Designing a minibinder against a winged helix protein

The starting design is a helical minibinder of 86 residues, modelled with its first two helices and part of its fourth against the target. That target is a winged helix domain-containing protein from Candidatus Hamiltonella defensa, possibly just one domain of it.

Target sequence: MIRKWTESLSDENHKGIEYAPSPDLLLREDPTEILPQDITAVQEMMSQFLVQNREHLATWFAQEMSQTAYELPKAPEAEVYAPSQVQTLLQQGHPLHRLMGLRMLHIGNRYFVNGEPLDSDHADAWNILARHRMIDGQMLIKFINDPDFISELTLLMNQGYWYFSSVKKD

Starting binder: SRAEEEYRLRKLAIKLSKFERIARENRGKPRVQRIIVNDIGFQLEHASPRERALIERELARLERELGIDTAEYLEAYREAAARAAR

Predicted structure:
Amino acid sequence: MIRKWTESLSDENHKGIEYAPSPDLLLREDPTEILPQDITAVQEMMSQFLVQNREHLATWFAQEMSQTAYELPKAPEAEVYAPSQVQTLLQQGHPLHRLMGLRMLHIGNRYFVNGEPLDSDHADAWNILARHRMIDGQMLIKFINDPDFISELTLLMNQGYWYFSSVKKD
Amino acid sequence: SRAEEEYRLRKLAIKLSKFERIARENRGKPRVQRIIVNDIGFQLEHASPRERALIERELARLERELGIDTAEYLEAYREAAARAAR
Repeated sequence: MIRKWTESLSDENHKGIEYAPSPDLLLREDPTEILPQDITAVQEMMSQFLVQNREHLATWFAQEMSQTAYELPKAPEAEVYAPSQVQTLLQQGHPLHRLMGLRMLHIGNRYFVNGEPLDSDHADAWNILARHRMIDGQMLIKFINDPDFISELTLLMNQGYWYFSSVKKD
Repeated sequence: SRAEEEYRLRKLAIKLSKFERIARENRGKPRVQRIIVNDIGFQLEHASPRERALIERELARLERELGIDTAEYLEAYREAAARAAR
């Protein structure tokens, strides 16, 4: 985990951990001795590195943990949901199902779906979708008429992550 | 409000830029192009006049630069929206 995260930092040109010796090292009586303050300095440097990179670590962790250990089935290429169709089906009370094995996690209002960040202003709606494998339009009643939410949902449905049972396109 | 409209316009511009990038990365994939055009057409149904101008400009750009047929999808979508409004 830590090695994999630090490799992610290198790919983004982030600086690794660097140890800079104290100016007092030149006055050390035994240059071969590791003193307790050397260990404290290394520990403080590592702690400072973690603090400085907290946001990158959090984002990386959420992406890693939301990605499945196995491949998910791809959506059939012949099926395309239109946003107006999705909106109508939700209004009619058709149950919306989340793909079995799909992982969805969040840090505050930032959601991650199968290793990918979901850029959305609709955290309350996504909280509902993340907490239930099957929902209906009543659970989303506040959001059904929000075209931005319907658009976001439809894009993920076209990746195969949510679907309506027994609904076929004409 | 004017502040809400400017916020929506900025969000829309970002979304259209993202869609253009996705369309470029997926040239020759008609499923991806249909998904993009369906979403943009849905946005037109709910667009203010300023939002509509942005969307129409982006659709023209997609057609000119990537060869995506946007007119048929948008006309079919506008007709469906008009029928639903009746």

On binder helix 1, Y7 and K11 meet target D121, and K15 reaches target S151. Helix 2 runs past the target loop around V80 and the helical surface from P147 to N158, while Y77 on helix 4 rests on target S84.

Every statement about binding comes from computation on predicted structures, with nothing measured. Each round tests a mutation on the template, the best design so far.

Q: What does K15H do on binder helix 1?

A: It ranks lower than the template. K15 hydrogen-bonds to target S151, whereas histidine only grazes that serine. The shorter, stiffer side chain probably cannot place a donor where lysine does.

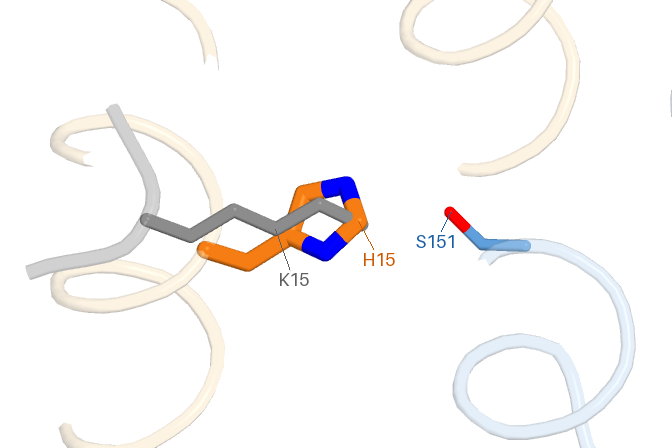
K15H beside target S151, with the old side chain gray, the new one orange and target residues blue, as in all the close-ups. Only one of the repeated predictions is pictured each time, with dashes for its possible hydrogen bonds; the text goes by what most predictions agree on, which may be fewer bonds.

Q: How does K11N fare, one turn earlier on that helix?

A: The variant ranks far lower. K11 forms a salt bridge with target D121, and with asparagine the binder has no reliable placement. Losing both charge and reach is the likely cause.

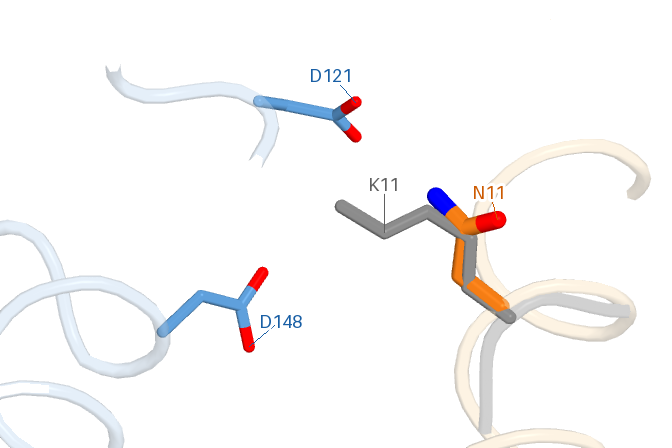
K11N laid onto the earlier pose, with target D121 and D148.

Q: What comes of D39H on helix 2?

A: It ranks far below the template. D39 hydrogen-bonds to target S151, while the histidine variant's position is uncertain. A compact carboxylate suits a serine hydroxyl, and a bulkier ring may not fit.

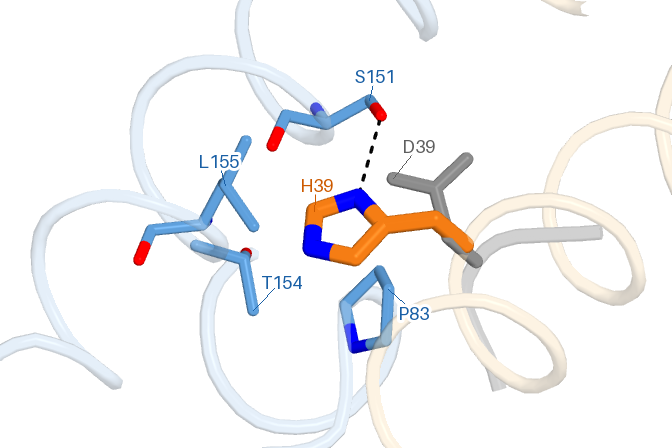
D39H with target P83, S151, T154 and L155.

Q: And F42Q, also on helix 2?

A: This ranks much lower. F42 lies against target P83, S84, P147 and I150, a mostly nonpolar patch. Glutamine yields no dependable complex, presumably because a flexible amide cannot cover that patch as an aromatic ring does.

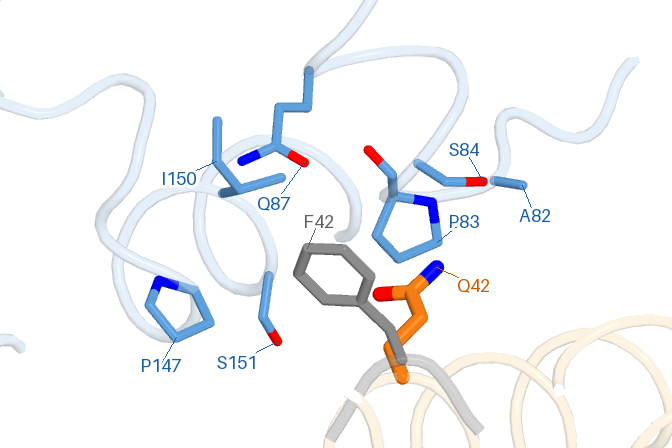
F42Q laid onto the earlier pose, with target A82, P83, S84, Q87, P147, I150 and S151.

Q: Where does N38S, on the same helix, leave the design?

A: It ranks far lower. N38 only brushes target V80, Y81, A82 and P83, yet serine leaves the docking in doubt. Such light contacts do not explain so large a drop.

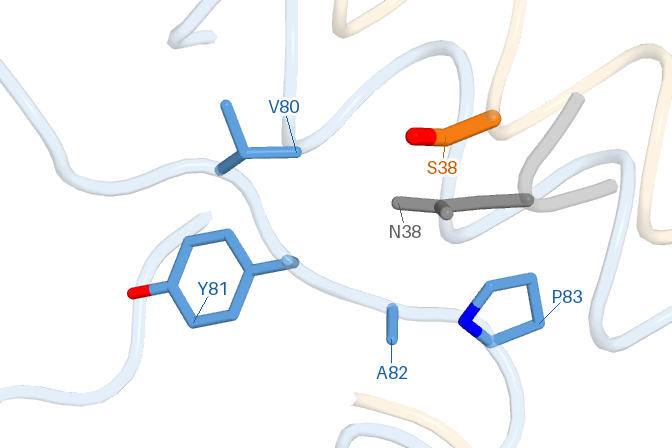
N38S with target V80, Y81, A82 and P83.

Q: What happens with Y7R on helix 1?

A: The design ranks much lower. Y7 hydrogen-bonds to target D121, but arginine finds no lasting partner despite its complementary charge. The binder shifts, and its K15 loses the bond to target S151. Tyrosine's rigid shape may help hold this helix in register.

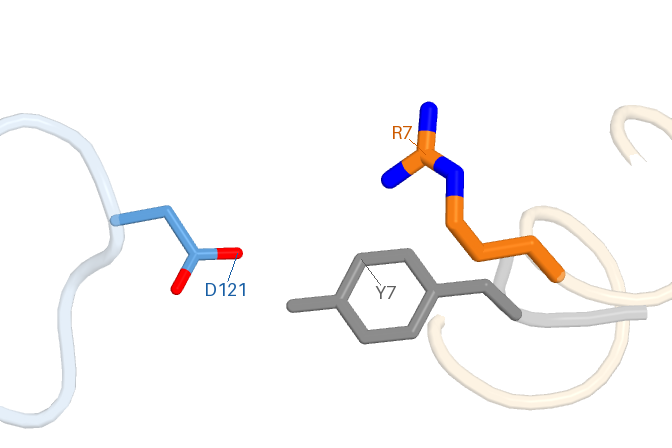
Y7R with target D121.

Q: How does R31V on helix 2 compare?

A: It ranks well below the template. R31 lies along target E77 and V80 and hydrogen-bonds to the backbone of E79 and N158. Valine, which gives no trustworthy pose, lacks the length and donors that apparently tie these regions to the binder.

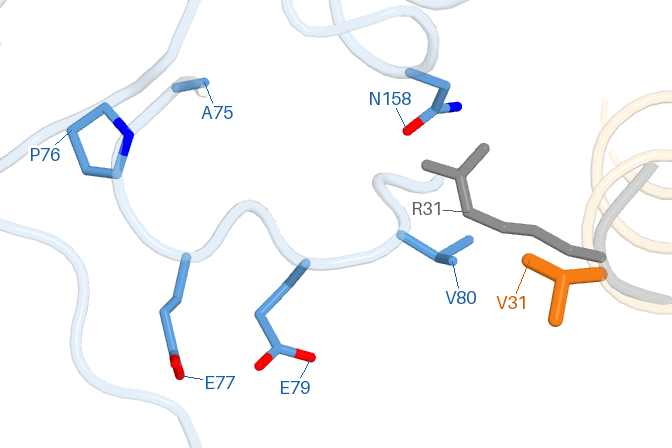
R31V with target A75, P76, E77, E79, V80 and N158.

Q: What about R34V, a turn further along?

A: This variant ranks far lower. R34 rests against target V80, which valine hardly reaches. Binder K15 also trades its bond to target S151 for a salt bridge with D148. Arginine's long stem may supply packing that a short side chain cannot.

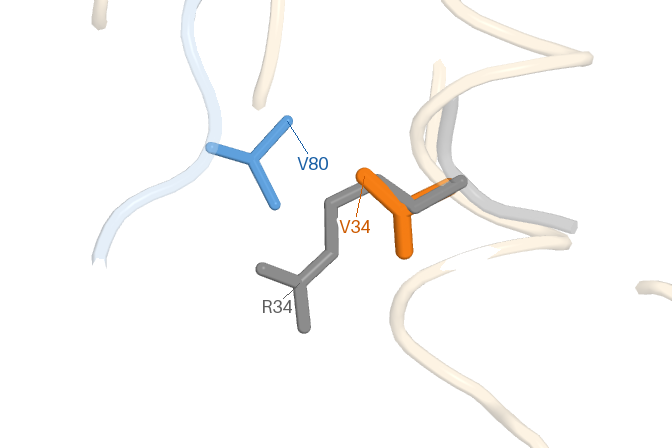
R34V with target V80.

Q: What follows from R8E on helix 1?

A: The result ranks much lower. R8 has no persistent target contact, yet glutamate leaves the binder without a clear position. The contacts offer no explanation, though repulsion from acidic target residues such as D148 is possible.

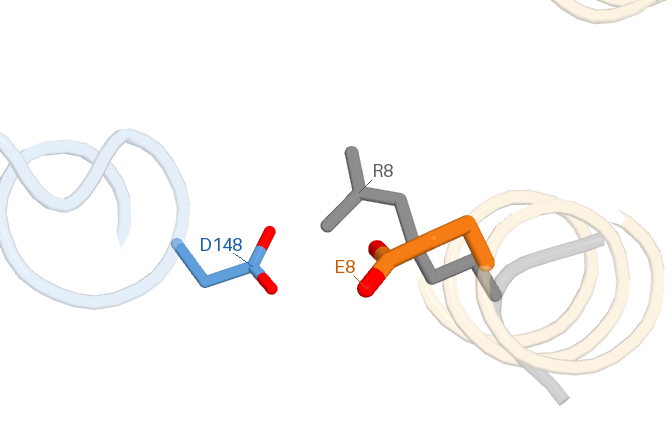
R8E with target D148.

Q: Back on helix 2, how does F42V do?

A: It ranks far lower. The ring's packing on target P83, S84, P147 and I150 gives way to an uncertain complex. Since valine and glutamine both fall short, the patch seems to need size as well as nonpolar character.

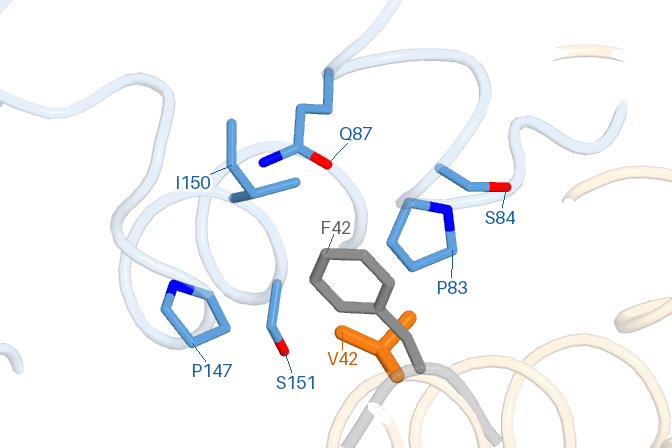
F42V laid onto the earlier pose, with target P83, S84, Q87, P147, I150 and S151.

Q: What is the effect of K11A on helix 1?

A: The design ranks far beneath the template. Alanine cannot make lysine's salt bridge with target D121, and no reliable pose emerges. Together with K11N, this suggests the charge pair anchors the helix.

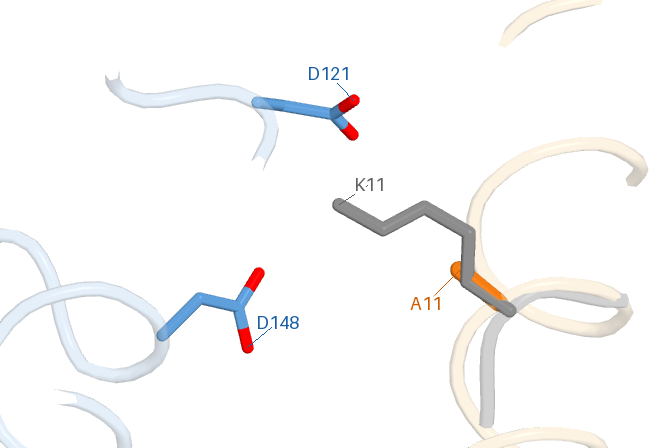
K11A laid onto the earlier pose, with target D121 and D148.

Q: What does A80L do on helix 4?

A: It ranks higher and becomes the template. Binder A80 has no consistent target contact, whereas leucine reaches target A82. The added nonpolar packing plausibly accounts for the gain, even though binder R34 loses its contact with target V80.

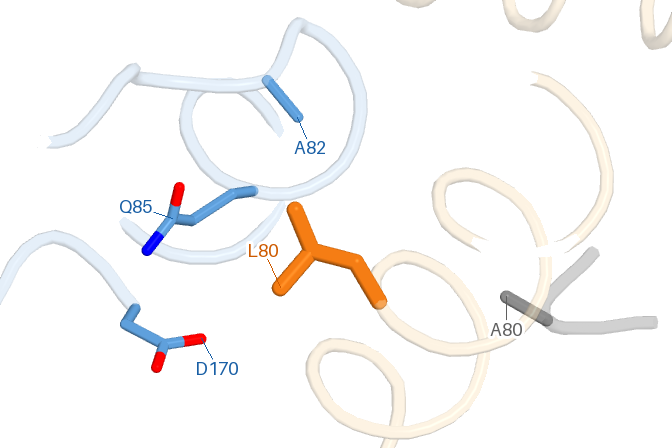
A80L with the old binder laid onto the new pose, showing target A82, Q85 and D170.

Q: With L80 in place, how does R31I on helix 2 fare?

A: It ranks much lower, so R31 stays. In this template the arginine leans on target V80 and hydrogen-bonds to the N158 backbone, while isoleucine merely skims V80. As with valine, a branched hydrocarbon seems a poor substitute for a long hydrogen-bond donor.

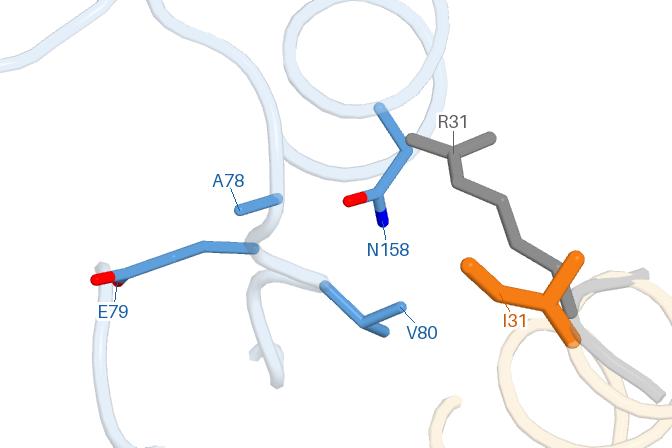
R31I with target A78, E79, V80 and N158.

Q: What comes of K11R on helix 1?

A: It ranks far lower, and K11 is kept. Arginine forms a salt bridge, but with target D119 instead of lysine's partner, D121. All the replacements tried here give up the D121 pairing, so that specific bridge appears to matter more than positive charge alone.

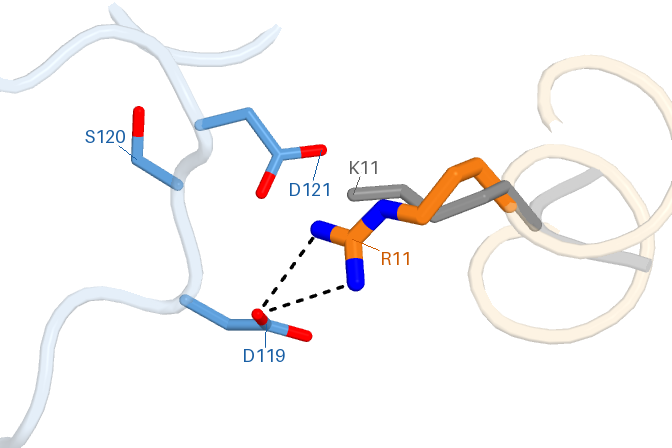
K11R with target D119, S120 and D121.

Q: How does A84L on helix 4 compare?

A: The variant ranks higher and is carried forward. Binder A84 touches target Q85, while leucine spreads across target S84, Q85 and T88, and binder R34 regains target V80. The larger side chain probably fills space against this target helix, whose polar residues also offer carbon surfaces for packing.

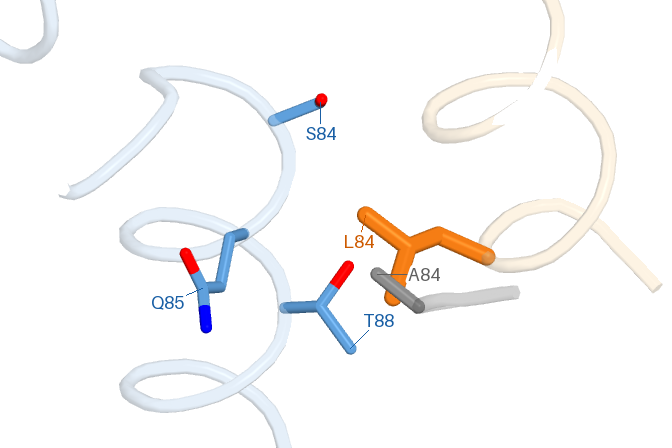
A84L with target S84, Q85 and T88.

The best design overall carries A80L and A84L and ranks higher than the start.

Final binder: SRAEEEYRLRKLAIKLSKFERIARENRGKPRVQRIIVNDIGFQLEHASPRERALIERELARLERELGIDTAEYLEAYRELAARLAR

Its interface is confidently predicted. Binder F19 rests on target L155, and binder Y77 both hydrogen-bonds to target S84 and packs against it and A82. L80's contact with target A82 is no longer evident, so its role in this design is less certain than that of L84.

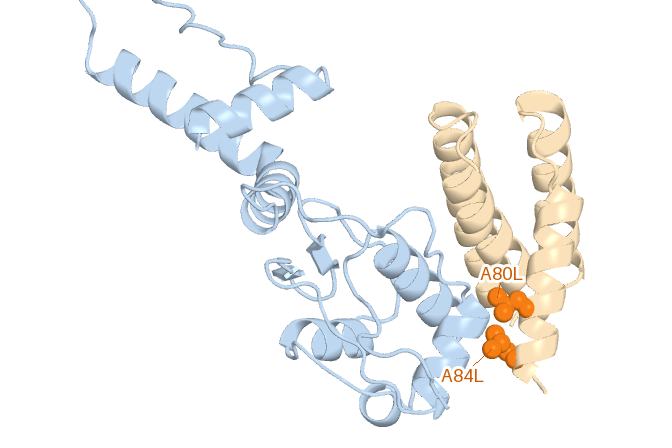
The whole final complex, with the target pale blue, the binder pale orange and the side chains that differ from the start as orange spheres.

For this target, the predictions favor precisely placed polar groups around a nonpolar center. Binder helix 1 does best with Y7 and K11 on target D121 and K15 on target S151. Helix 2 calls for long arginines at 31 and 34 beside target V80, a compact acceptor like D39 at target S151, and a large ring like F42 over target P83, P147 and I150. Binder I35 and H46 also pack on the target but are untested. The gains come on helix 4, where leucines replace alanines at 80 and 84.

The predictions argue against shortening the contacting side chains of helices 1 and 2, enlarging D39, or assuming that arginine can stand in for Y7 or K11. Binder R8 and N38 are also best left in place, although their contacts give little sign of it.